Nanobody substitutions against a Halomonas protein

The target is a carboxypeptidase regulatory-like domain-containing protein from Halomonas.

Target sequence: MNRSNFVISLSLALMLGLGGVSHSLAMATPELSHNGVSNLRLVPTSYVDRYTLNVDSPTNIKITSASWGSIGVNMIIKARLLDHDDNVVSSARQHGGDFVITETLEPGRYVLEVEGQELSDRVQTNNRYSVRTITF

Starting nanobody, numbered sequentially along the chain: QVQLVESGGGLVQAEGSLRLSCLVSGDFSNAYSMGWYRQAPGKQREFVARIRRFGEIEYADSVRGRFTISKDNSKKTLYLQMGSLQPEDTAVYYCRLNSDDSYWGQGTQVTVSS

Structure prediction before any mutation:
């Protein structure tokens, strides 16, 4: 029995799909390259910045923040690297208030989570950072 | 050291409701997420629901709209309110807490009869 009748029903569904245009303007989660620098962002203090990292082959990688402002004085930047099951693959070390992750990663999808930790109660700063990656 | 103890599992009829609780002990101030997973007989453990430190909530597609995750920090308890239960929701349900380490409870059996 030929399934050509199913194809006719599919064209009706396409017409309905065009009328359902989403009004969401949510920004896609930025993806880290294996060797590069992310856009500069404010260090988050009441939310978490998330970056995807996709690894196709076993990769040695260093992931660090490059910071501006009073990082290391009134704030540090924390990070953690998670796999697709939300397992912690690496918790970053601190260097002068910037984070440092050095790992050997197996193929998979990862998420870097970044957040600031205020070192004083009166921090109202414009601290900024970017994420640097380099393979080795 | 963190310990997690689930409770509230049991036998329930299809279309019924059940609330799971997970009591957390120890220092969990560094936790970045808490959630529920389940494992049906002969299947791999699968994600059900998660609440992150700043309140973001995620659900598996199979339970969205039927299950509600919540927490009560004063009682150190994570909840899973399960509604419109179906036989395919039958599984051992596990509480999970993620910090620098990942912590699991021992699980509670949920059985949904047709």
């Amino acid at each position: 029995m030929n399934r050509s009748n199913f194809v006719i029903s599919l064209s009706l569904a396409l017409m309905l799909g065009l009328g359902g245009v989403s009004h969401s303007l949510a920004m896609a989660t930025p993806e880290l390259s294996h060797n590069g620098v992310s856009n500069l962002r404010l260090v988050p203090t009441s939310y978490v910045d998330r970056y995807t990292l996709n690894v196709d082959s076993p990769t040695n990688i260093k992931i660090t923040s490059a910071s501006w402002g009073s990082i290391g004085v009134n704030m540090i930047i924390k990070a953690r690297l998670l796999d697709h099951d939300d397992n912690v693959v690496s918790s970053a070390r601190q260097h002068g208030g910037d984070f440092v992750i050095t790992e050997t990663l197996e193929p998979g999808r990862y998420v870097l989570e970044v957040e600031g930790q205020e070192l004083s109660d009166r921090v109202q700063t414009n601290n900024r950072y970017s994420v640097r990656t380099i393979t080795f | 050291q963190v310990q997690l103890v689930e409770s509230g599992g049991g036998l329930v009829q299809a279309e019924g409701s059940l609330r799971l609780s997970c009591l957390v002990s120890g220092d969990f101030s560094n936790a970045y997420s808490m959630g529920w997973y389940r494992q049906a007989p002969g299947k791999q453990r699968e994600f059900v629901a998660r609440i992150r430190r700043f309140g973001e909530i995620e659900y598996a597609d199979s339970v969205r709209g039927r299950f509600t995750i919540s927490k009560d920090n004063s009682k150190k308890t994570l909840y899973l309110q399960m509604g419109s239960l179906q036989p395919e929701d039958t599984a051992v349900y596990y509480c999970r807490l993620n910090s620098d380490d990942s912590y699991w409870g021992q699980g509670t059996q949920v059985t949904v009869s047709s």

All structures and changes in binding described here are predictions, not measurements.

What happens on changing the binder's serine 33 to alanine and arginine 53 to valine? Ser33, in CDR1, hydrogen-bonds to target Asp86. Arg53, in CDR2, forms a salt bridge with target Glu115 but lies near the target's positive Lys78 and Arg80.

Result: The pair is computed to be strongly unfavorable, with no reliable pose. Losing either polar contact could be responsible.

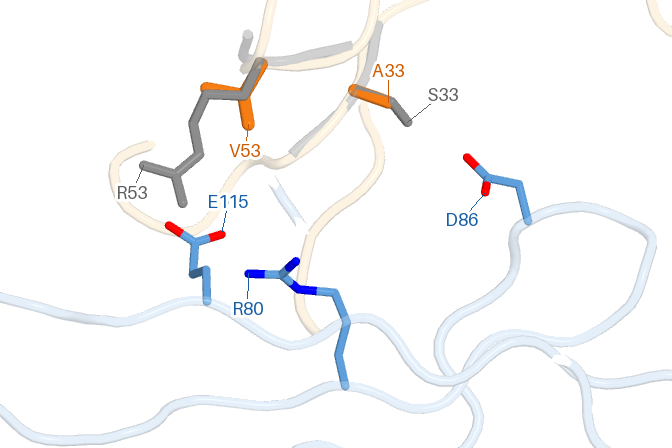
Serine 33 to alanine and arginine 53 to valine on the parent's pose, with old side chains gray, new ones orange, and target Arg80, Asp86 and Glu115 blue. These views use one predicted model apiece and draw its polar contacts as dashes; the text counts only contacts that most of the models share.

How does the binder respond to serine 29 to phenylalanine with asparagine 98 to glycine? Ser29 has no consistent target contact, while Asn98, in CDR3, hydrogen-bonds to the backbone and side chain of target Asp86.

Result: This candidate is computed to be strongly unfavorable and cannot be placed confidently. Lost hydrogen bonds or added bulk in CDR1 may contribute.

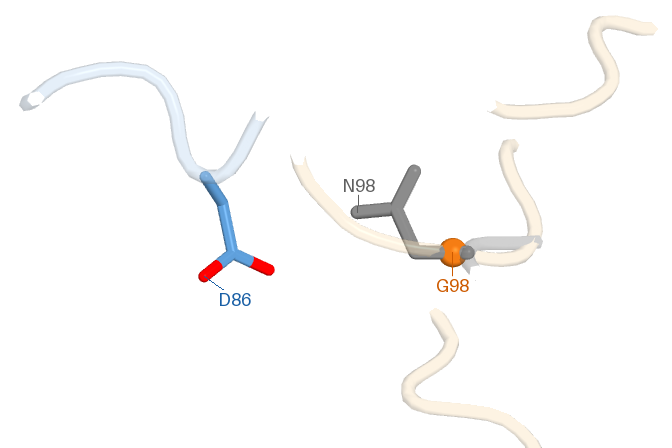
Asparagine 98 to glycine beside target Asp86, overlaid on the parent's pose.

What about arginine 52 to alanine? This CDR2 arginine forms salt bridges with target Asp86 and Glu113, close to the like charge of target Arg50.

Result: The substitution is computed to be strongly unfavorable, and no dependable complex emerges. The salt bridges probably outweigh any nearby repulsion.

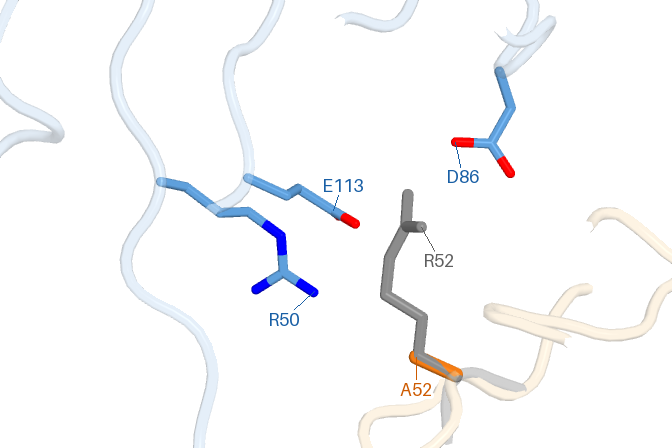
Arginine 52 to alanine on the parent's pose, with target Arg50, Asp86 and Glu113.

What follows from glutamate 56 to valine? In CDR2, Glu56 forms a salt bridge with target Arg50.

Result: The change is computed to be favorable, and this candidate becomes the parent sequence. Val56 makes no lasting target contact, so the contacts do not explain the gain. Removing negative charge near a largely acidic site may help.

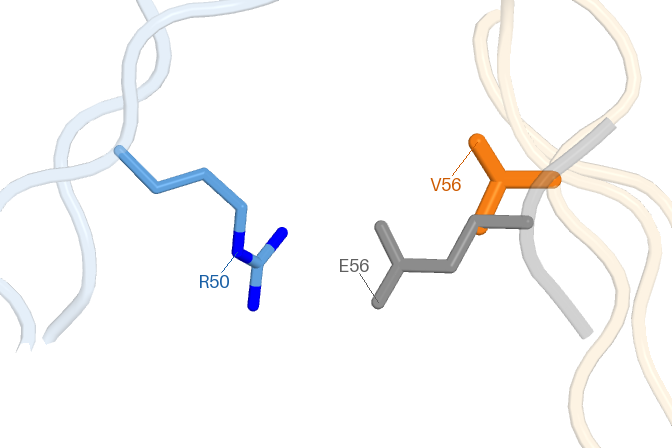
Glutamate 56 to valine near target Arg50.

How does phenylalanine 54 to leucine fare? The CDR2 ring rests against the target loop from Thr45 to Val48.

Result: Leucine is computed to be strongly unfavorable, leaving the pose uncertain. Hydrophobicity alone seems insufficient, as the loop may need a broad, flat ring.

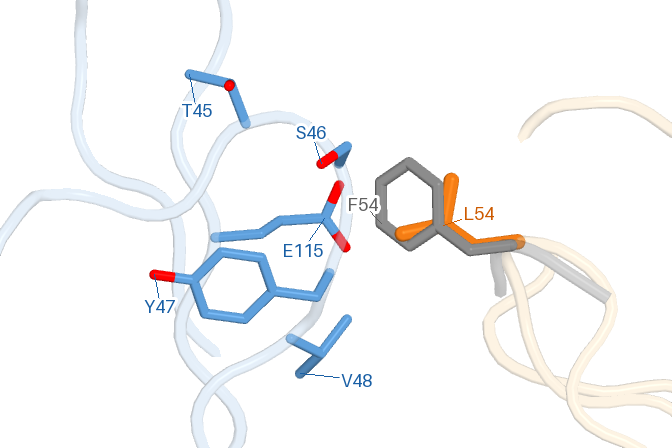
Phenylalanine 54 to leucine on the parent's pose, beside target Thr45 to Val48.

What does arginine 96 to threonine do? From CDR3, Arg96 hydrogen-bonds to target Asn87 and the backbone of target Asp85.

Result: It is computed to be strongly unfavorable, without a trustworthy pose. Threonine is probably too short to reach these partners.

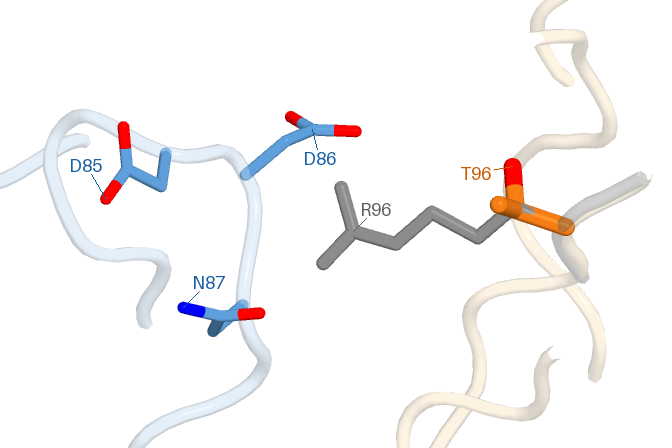
Arginine 96 to threonine on the parent's pose, with target Asp85, Asp86 and Asn87.

What comes of tyrosine 32 to phenylalanine together with serine 99 to threonine? Tyr32, in CDR1, lies against target Arg80, Leu82 and Val88 and hydrogen-bonds to the backbone of target Asp86. Ser99, in CDR3, only grazes target Val88.

Result: Together they are computed to be favorable, and both join Val56 in the parent sequence. Phe32 keeps the packing without the hydrogen bond, Thr99 still grazes Val88, and binder Asp100 gains a hydrogen bond to target Ser91. The tyrosine hydroxyl appears dispensable, though neither substitution can be credited alone.

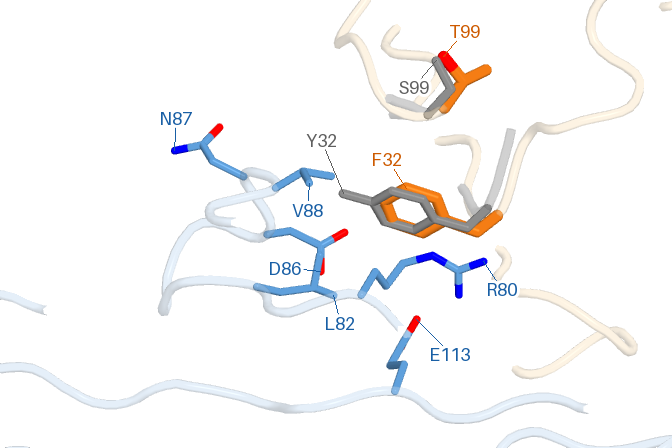
Tyrosine 32 to phenylalanine and serine 99 to threonine, with target Arg80, Leu82, Asp86 and Val88.

What if arginine 96 to tyrosine accompanies asparagine 98 to glycine? Arg96 bonds to the target's Asp85 backbone and Asn87, and Asn98 to its Asp86 backbone.

Result: This combination is computed to be strongly unfavorable, and its placement is unresolved. It plausibly disrupts the hydrogen bonds holding CDR3 to this target loop.

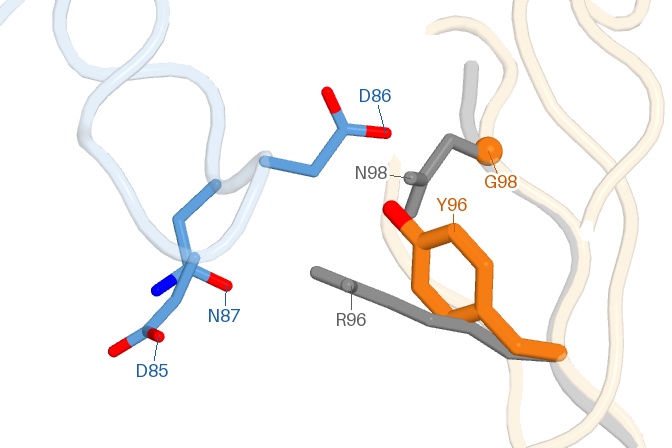
Arginine 96 to tyrosine and asparagine 98 to glycine on the parent's pose, beside target Asp85 to Asn87.

How do arginine 50 to tyrosine and phenylalanine 54 to arginine work together in CDR2? Binder Arg50 forms a salt bridge with target Asp86, while Phe54 contacts target Thr45 to Val48 and Glu115.

Result: The candidate is computed to be strongly unfavorable, with no convincing pose. It gives up both a charge pair and aromatic packing, and either loss could matter.

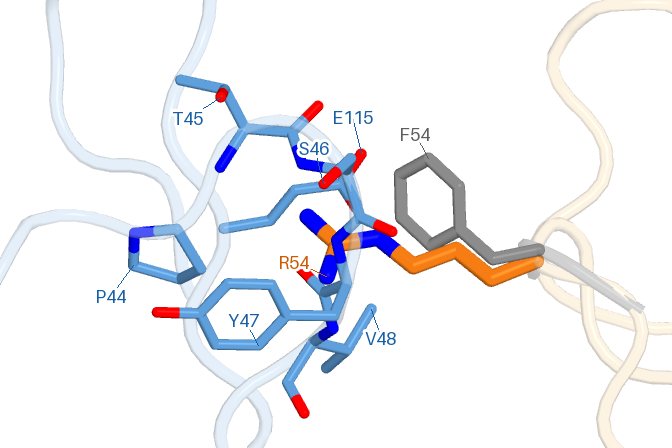
Phenylalanine 54 to arginine on the parent's pose, with target Pro44 to Val48 and Glu115.

What does asparagine 98 to glycine do alone? In the parent sequence, Asn98 hydrogen-bonds to the backbone of target Asp86.

Result: Glycine is computed to be unfavorable, though less severely than the pairs containing it. Gly98 has no stable target contact, and binder Arg96 picks up a bond to the Asp86 backbone, perhaps compensating in part.

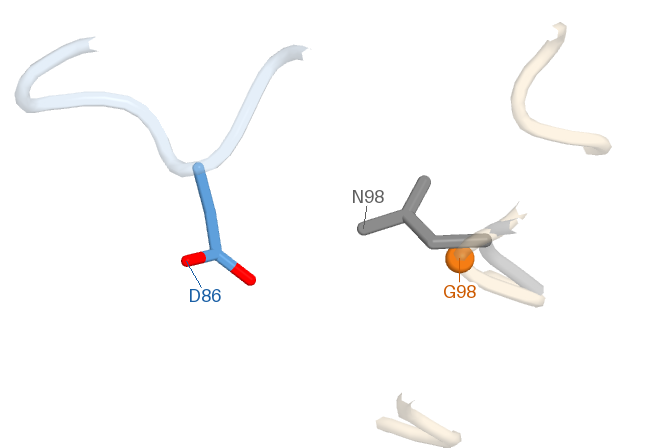
Asparagine 98 to glycine next to target Asp86.

What is the effect of arginine 96 to leucine? Its partners are again target Asn87 and the Asp85 backbone.

Result: The effect is computed to be strongly unfavorable. Leu96 only brushes target Asp85 and Asp86, and the binder shifts. Binder Tyr37 now packs against and hydrogen-bonds to Asp86, and Asn98 meets target Val88. However, Arg52 loses its salt bridge to Asp86, and Asp100 its bond to target Ser91. Arg96 may therefore help orient the whole binder.

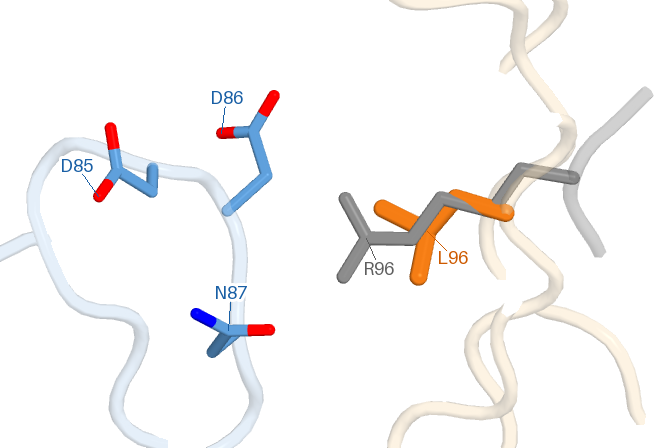
Arginine 96 to leucine beside target Asp85, Asp86 and Asn87.

How does arginine 96 to valine compare with the parent sequence? The same hydrogen bonds to target Asp85 and Asn87 are involved.

Result: Valine, too, is computed to be strongly unfavorable, and it yields no reliable pose. This position seems to need a long hydrogen-bond donor, probably helped by positive charge.

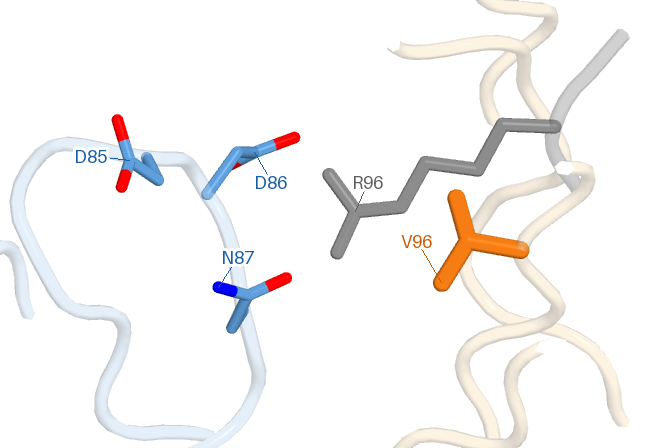
Arginine 96 to valine with target Asp85, Asp86 and Asn87.

What happens with phenylalanine 54 to tyrosine plus threonine 99 to aspartate? Phe54 sits against target Thr45 to Val48 and Glu115, and Thr99 lightly contacts target Val88.

Result: The pair is computed to be strongly unfavorable, with the binding geometry in doubt. The added hydroxyl may fit poorly, or the aspartate may be repelled by the target's acidic loop.

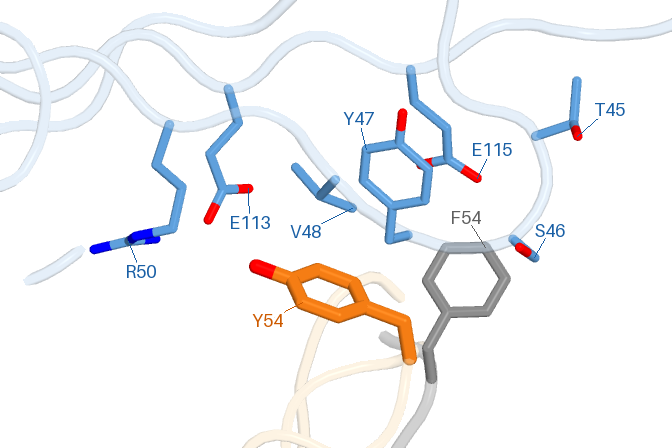
Phenylalanine 54 to tyrosine on the parent's pose, near target Thr45 to Val48 and Glu115.

What about phenylalanine 32 to valine with phenylalanine 54 to isoleucine? Phe32 covers target Arg80, Leu82 and Val88, while Phe54 meets target Thr45 to Val48 and Glu115.

Result: These substitutions are computed to be strongly unfavorable. Val32 contacts target Leu82 and Asp86, and Ile54 only target Val48. The binder moves, gaining hydrogen bonds from its Asn30 backbone to target Arg80 and from Tyr37 to target Asp85. Binder Arg50 also pairs with Asp85, but Arg52 loses target Glu113. The smaller side chains probably cannot replace the rings' packing.

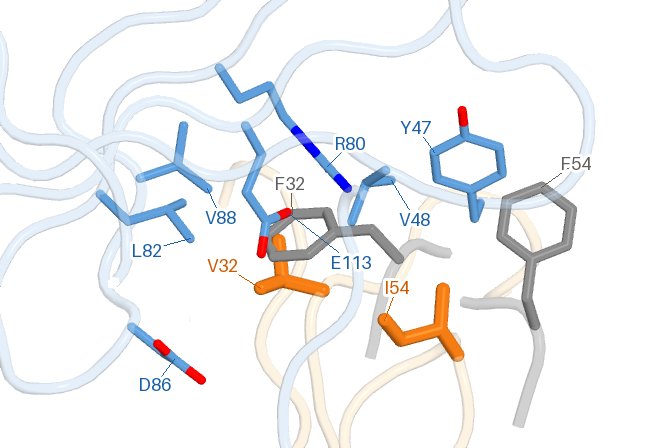
Phenylalanine 32 to valine and phenylalanine 54 to isoleucine, with target Val48, Arg80, Leu82, Asp86 and Val88.

How does the binder take arginine 53 to proline with threonine 99 to valine? Arg53 leans on target Val48 and forms a salt bridge with target Glu115, while Thr99 skims target Val88.

Result: This candidate is computed to be strongly unfavorable and has no clear pose. Proline removes the charge and may distort CDR2, although a contribution from Val99 cannot be excluded.

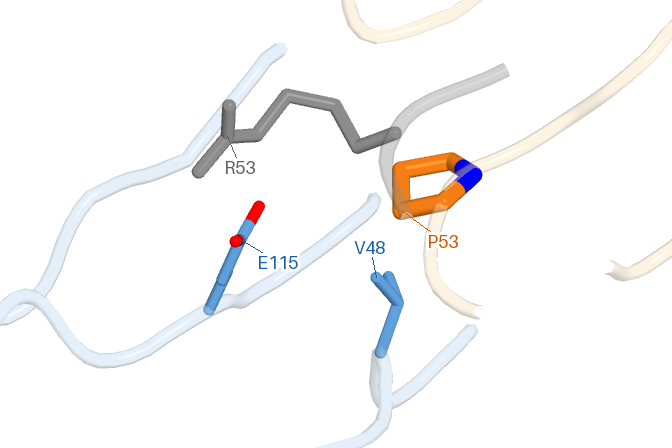
Arginine 53 to proline near target Val48 and Glu115.

What follows from arginine 52 to histidine? Arg52 bridges target Asp86 and Glu113, near target Arg50.

Result: Histidine is computed to be strongly unfavorable, giving no dependable placement. Shorter and mostly neutral, it probably cannot sustain the salt bridges any more than alanine can.

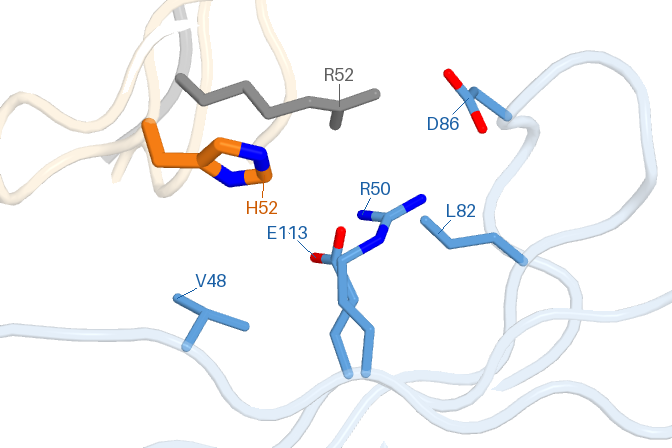
Arginine 52 to histidine with target Arg50, Asp86 and Glu113.

The best design carries glutamate 56 to valine, tyrosine 32 to phenylalanine and serine 99 to threonine. Together these are computed to be strongly favorable relative to the start, with moderate confidence in the modelled interface.

Final sequence: QVQLVESGGGLVQAEGSLRLSCLVSGDFSNAFSMGWYRQAPGKQREFVARIRRFGVIEYADSVRGRFTISKDNSKKTLYLQMGSLQPEDTAVYYCRLNTDDSYWGQGTQVTVSS

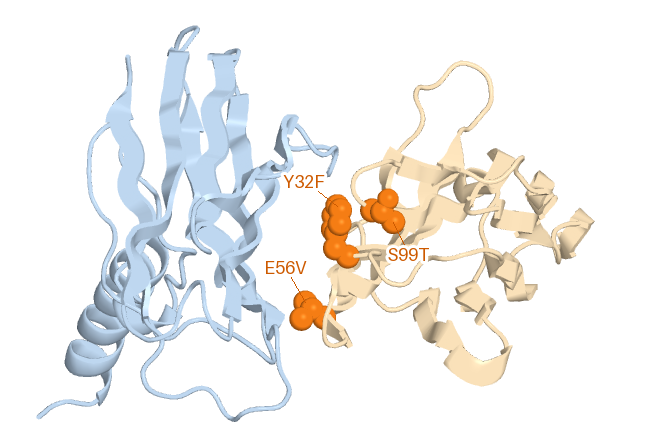
The final complex, with the target pale blue, the binder pale orange and the substituted side chains as orange spheres.

The predictions favor long, positive side chains facing this target's acidic residues. The clearest cases are binder Arg52, bridging target Asp86 and Glu113, and binder Arg96, bonding to target Asp85 and Asn87. Binder Arg50 and Arg53 add salt bridges, though neither is tested alone. Binder Asn98 supplies a useful hydrogen bond to the target backbone.

They also favor phenylalanine at binder position 54, against target Thr45 to Val48, and, less certainly, at position 32, over target Arg80, Leu82 and Val88. At binder position 56, valine is preferred to glutamate despite the lost salt bridge. The predictions argue against shortening the interface arginines, replacing Asn98 with glycine, or trading the aromatic rings for smaller aliphatic side chains.